User: The target is a bacterial EVE domain-containing protein: MQYWWVNQNQTYKREVPGGFLWSPKTRADGAKNPFYEYMREVAPGDIIFSFCNTHIKAVGIALAAAETASKPGFGKTGINWAEEGWLVNVEFKELTNQIHPKTHIELIRPHLPAKYSPLQNSGNGLHSVYLAKVPLQWPRFSCS

The starting antibody Fv, numbered sequentially along each chain, is: VH: EVQLVESGGGLVQPGGSLRLSCAASGFTLSDGQSSWVRQAPGKGLEWVSVIQNDDDIDYADSVKGRFTISRHNSKNTLYLQMNSLRAEDTAVYYCARDGYDYFVWGQGTTVTVSS VL: DIVMTQSPSFLSASVGDRVTITCRASQGTYGDLAWYQQKPGKAPKLLIYAGDVLDSGVPSRFSGSGSGTEFTLTISSLQPEDFATYYCQQGYDSGRMTFGQGTKLEIK

Reply: Every structure and binding effect discussed here is computed, not measured.

User: Would light Y30D make the binder better?

Reply: Probably not; it is predicted to be far worse than the starting design, our reference. In CDR-L1, light Y30 rests against target P113, A114 and S117, and its backbone hydrogen-bonds to that of target Y116. With aspartate, no reliable binding pose emerges. A negative charge may be unwelcome on this uncharged patch.

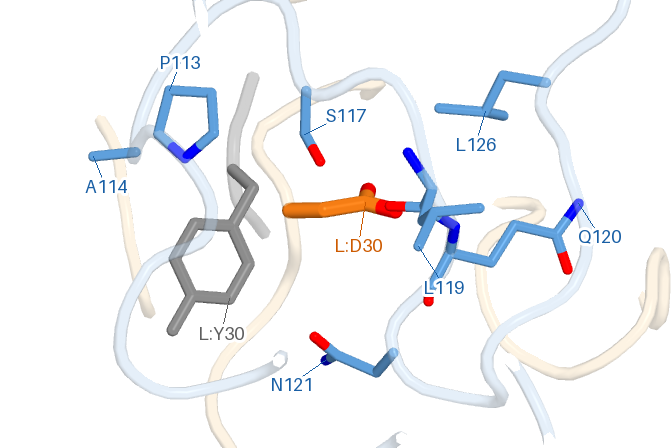
Light Y30D near target P113, A114 and S117, with the old side chain gray, the new one orange and target residues blue. In every panel, a dashed line is a polar contact in that particular model; the text counts only contacts that most of the models share.

User: Does heavy D101Q tend to improve or spoil binding?

Reply: It seems to do neither in the predictions, so the reference stays. This CDR-H3 residue hydrogen-bonds to target Y36 as either aspartate or glutamine, suggesting that the charge is dispensable. Glutamine also touches target W81, without evident benefit.

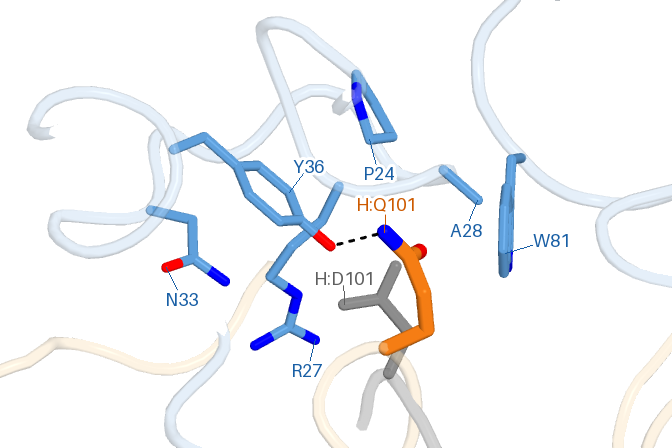
Heavy D101Q with target Y36 and W81.

User: Is the heavy D56Y candidate a stronger binder than the reference?

Reply: No, it is predicted to be far weaker. Heavy D56 in CDR-H2 forms a salt bridge with target K102, whereas the tyrosine candidate cannot be placed with confidence. A bulky, neutral ring is probably a poor substitute for the lysine's charge partner.

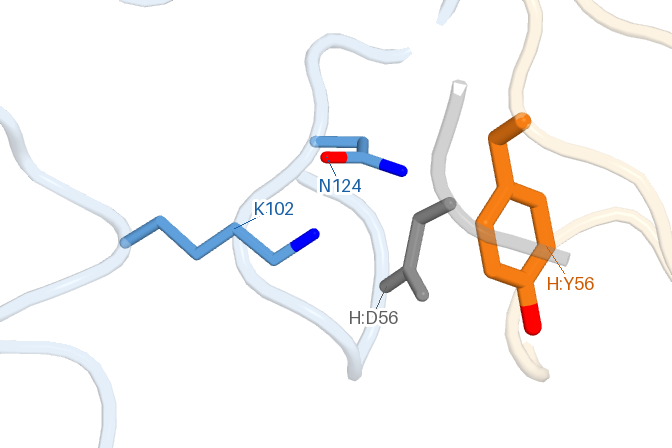
Heavy D56Y with target K102 and N124.

User: Would heavy Y100F, heavy F103L and light V53L together make the binder better?

Reply: Probably not; predicted binding is far worse, with no dependable pose. In the reference's CDR-H3, heavy Y100 lies against target H127, S128 and Y130 and shares a backbone hydrogen bond with H127, while heavy F103 meets target S128. Light V53 in CDR-L2 touches target P34. The mutations remove a hydroxyl and reshape two hydrophobic contacts, but their effects cannot be separated.

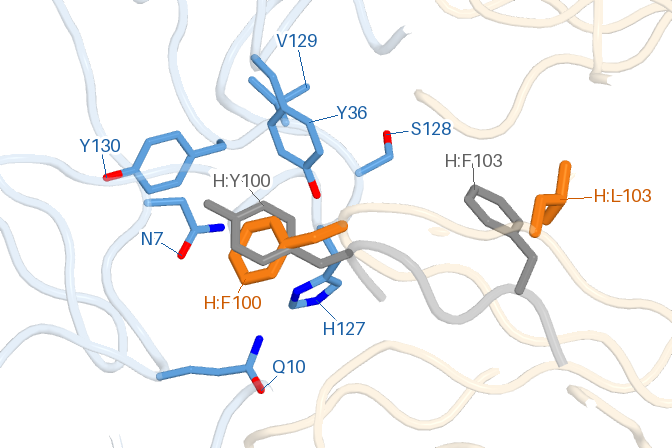
Heavy Y100F and F103L near target H127, S128 and Y130.

User: Does combining heavy N53L, light D32N and light D52L improve or spoil binding?

Reply: It is expected to spoil it badly, leaving the pose uncertain. Heavy N53 in CDR-H2 only grazes the target, and light D32 in CDR-L1 sits against target L126. Light D52 in CDR-L2 makes a salt bridge to target K115 and a hydrogen bond to target Y116. Leucine's side chain can make neither, a plausible cost, though the other mutations may contribute.

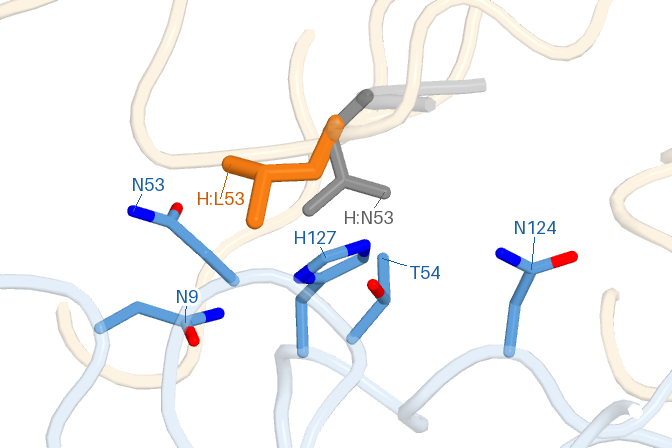
Heavy N53L near target N9, T54, N124 and H127.

User: Is the light Y30N candidate stronger than the reference?

Reply: Yes, it is predicted to be stronger, and it becomes the reference. Asparagine gives up some of the ring's packing but still touches target A114 and adds a hydrogen bond to the backbone of target P113. Its neutral amide can donate to a backbone carbonyl, which may explain why it succeeds where aspartate does not.

Elsewhere, light D52 gains packing against target Y116, and the light G57 backbone bonds to target D29. Heavy Q33 loses its packing with target H127, heavy Y100 its backbone bond to that histidine, and heavy D54 its contact with target T54.

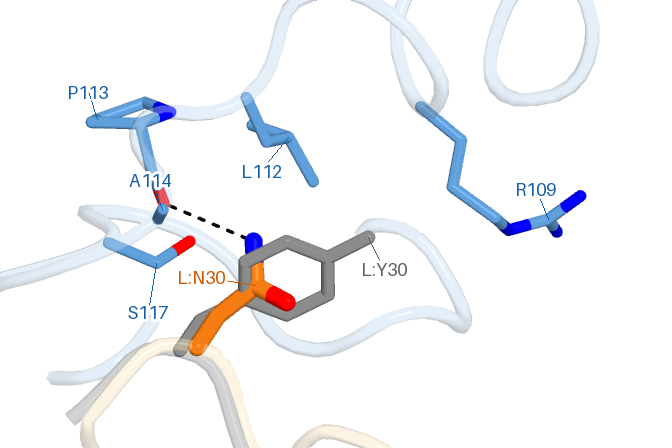
Light Y30N with target L112, P113, A114 and S117.

User: Would heavy Q33D make the binder better?

Reply: Probably not; predicted binding looks unchanged, and the mutation is set aside. At this CDR-H1 position, aspartate keeps glutamine's hydrogen bond to target Q120 and adds one to target H127. The cost of stripping water from a charged group may offset that gain.

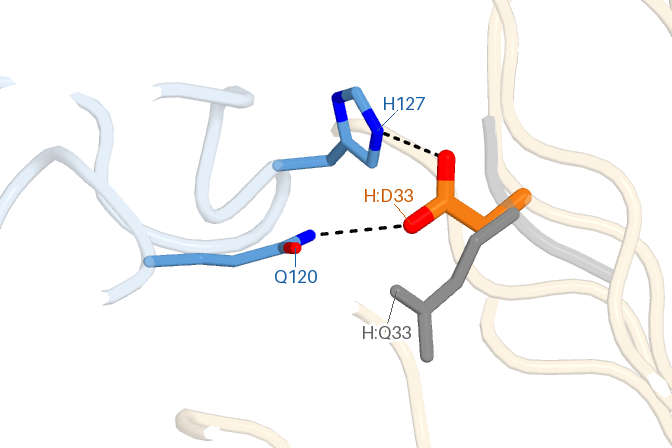
Heavy Q33D with target Q120 and H127.

User: Do heavy D98P, light Y92Q and light G95R together help or harm binding?

Reply: They are predicted to harm it greatly. In CDR-L3, light Y92 lies against target Q120 and N121 and bonds to the N121 backbone, while the light G95 backbone bonds to target Q120. Glutamine keeps no stable contact, and arginine merely brushes target N124. In CDR-H3, heavy D98P loses a marginal contact with target H127.

Despite some new contacts elsewhere, heavy Q52 lets go of target Q120 and N124, and heavy D54 loses its salt bridge to target K102. Adding proline and removing glycine could reshape the loops, but no single mutation can be blamed.

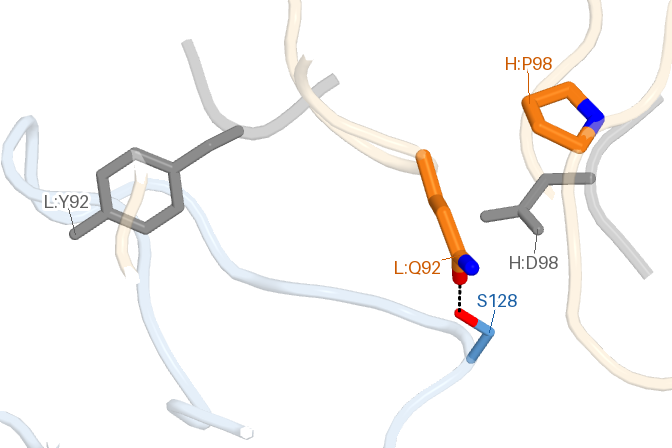
Light Y92Q and heavy D98P with target S128, the old binder overlaid on the new pose.

User: Does the light D32Y candidate bind more strongly than the reference?

Reply: No, it is predicted to be about equivalent and is not kept. Tyrosine retains the contact with target L126, reaches target F35, Y116 and V129, and hydrogen-bonds to the target S117 backbone. However, the salt bridge between light D52 and target K115 disappears, as does light Y49's contact with target S128, so gains and losses may cancel.

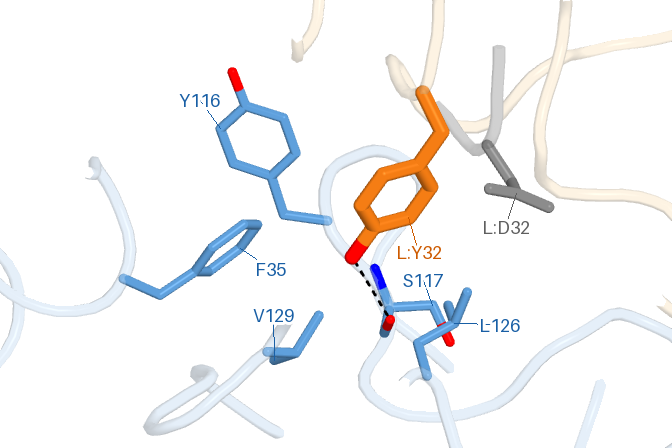
Light D32Y among target F35, Y116, S117, L126 and V129.

User: Would heavy Q33D, heavy Y100P and light G91D together make the binder better?

Reply: Probably, yes. Predicted binding improves, and this candidate becomes the reference. Heavy D33 again bonds to target Q120 and H127. Heavy P100 gives up tyrosine's hydrogen bond and packing with target N9 but stays against target Q10 and H127, while neighboring heavy D101 gains a hydrogen bond and packing with target Q10. Light position 91 in CDR-L3 only skims target Q120 and L126, before and after.

Proline may stiffen CDR-H3 in a useful shape, but the credit belongs to the combination; heavy Q33D alone makes little difference.

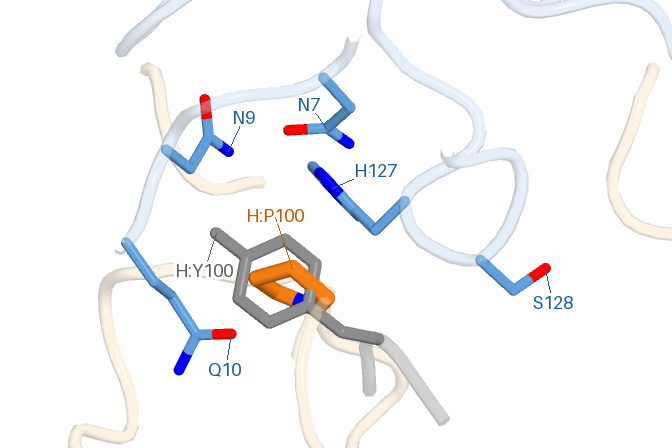
Heavy Y100P near target N9, Q10 and H127.

User: Does light Y49R tend to improve or spoil binding?

Reply: It is predicted to spoil it severely. Light Y49, a framework residue, hydrogen-bonds to target N33 and leans on target S128 in the reference. Arginine yields no trustworthy pose, perhaps because it removes the ring and puts positive charge near target R27.

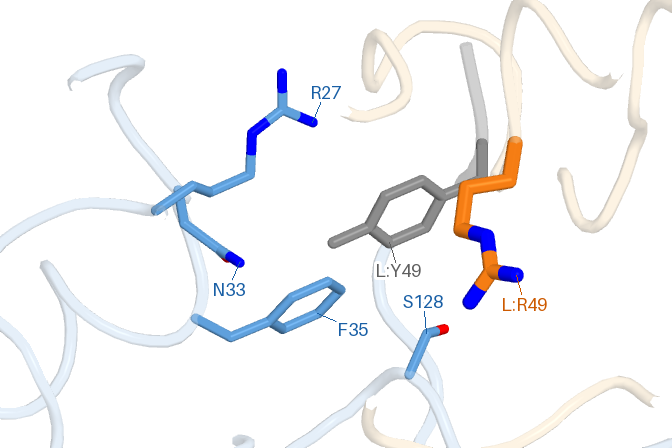
Light Y49R with target R27, N33, F35 and S128.

User: Is the heavy D56E candidate a stronger binder than the reference?

Reply: No, it is computed to be far weaker, although the salt bridge to target K102 survives. Hydrogen bonds are lost from heavy D33 to target Q120, heavy D54 to target N124 and light N30 to target P113. New contacts from heavy Q52 to target N124 and heavy D54 to target T54 apparently do not compensate. Glutamate's extra length may shift the interface; together with the tyrosine result, this suggests that size matters here.

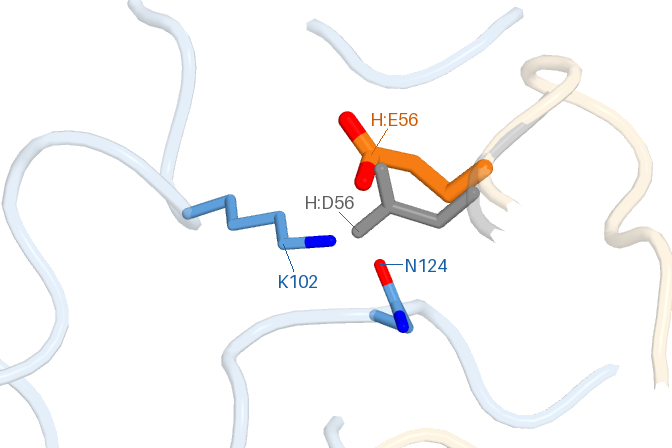
Heavy D56E with target K102 and N124.

User: Would heavy D33G, heavy P100L and light Y49W together make the binder better?

Reply: Probably not; predicted binding is worse. Glycine loses the hydrogen bonds to target Q120 and H127. Leucine touches target W81 instead of Q10 and H127, and heavy D101 also loses target Q10. Tryptophan trades tyrosine's hydrogen bond and target S128 contact for packing against target N33, P34 and F35. The losses may outweigh this packing and the new backbone hydrogen bonds elsewhere, though each mutation's share is unknown.

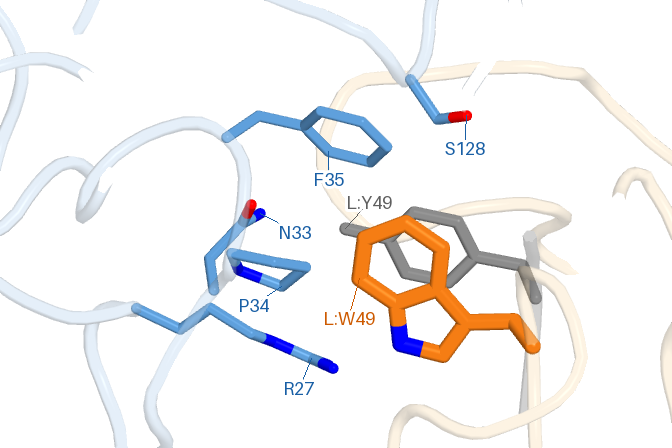
Light Y49W near target N33, P34 and F35.

User: Does light V53F help or harm binding?

Reply: It is expected to harm it greatly. Light V53 nestles against target P34 and F35, whereas phenylalanine gives no reliable pose. The site may have room only for a small hydrophobic group, which would also fit the candidate containing light V53L.

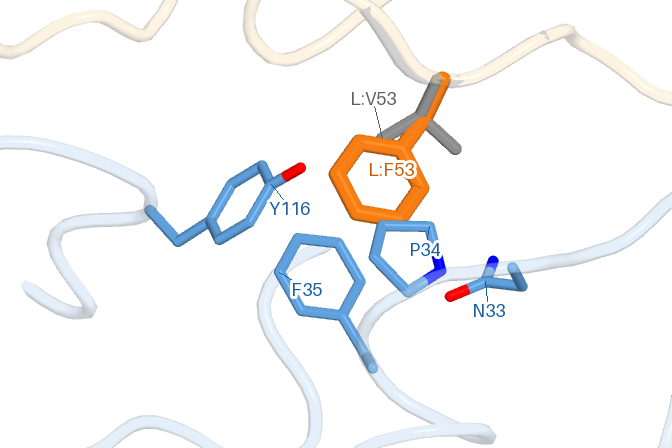
Light V53F, overlaid on the earlier design's pose, with target N33, P34, F35 and Y116.

User: Which design is best overall?

Reply: The one carrying light Y30N and G91D with heavy Q33D and Y100P. It is predicted to bind far better than the start, with a confidently modelled interface.

Its sequence is: VH: EVQLVESGGGLVQPGGSLRLSCAASGFTLSDGDSSWVRQAPGKGLEWVSVIQNDDDIDYADSVKGRFTISRHNSKNTLYLQMNSLRAEDTAVYYCARDGPDYFVWGQGTTVTVSS VL: DIVMTQSPSFLSASVGDRVTITCRASQGTNGDLAWYQQKPGKAPKLLIYAGDVLDSGVPSRFSGSGSGTEFTLTISSLQPEDFATYYCQQDYDSGRMTFGQGTKLEIK

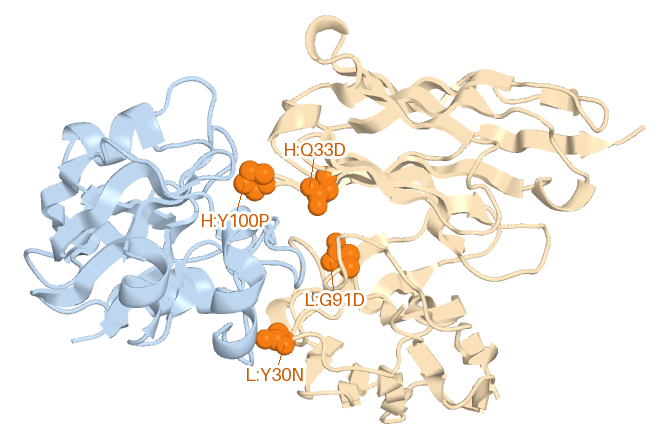
The final complex, with the target pale blue, the binder pale orange and side chains that differ from the start as orange spheres.

User: What does this target want from a binder?

Reply: On the light chain, the predictions favor a small, neutral hydrogen-bond donor at position 30 for the backbone around target P113, tyrosine at 49 for target N33, and compact valine at 53 for target P34 and F35. They also appear to favor light D52 facing target K115, and light Y92 and G95 along target Q120 and N121, though that evidence comes from combined mutations.

On the heavy chain, they favor a short acid at 56, joining D54 at target K102. Heavy D33 bonding to target Q120 and H127, and heavy P100 against target Q10 and H127, are favored as a set with light D91.

They argue against an acid at light 30, arginine at light 49, and larger side chains at light 53 or heavy 56. Extra contacts alone do not ensure better predicted binding, especially when existing ones are lost in exchange.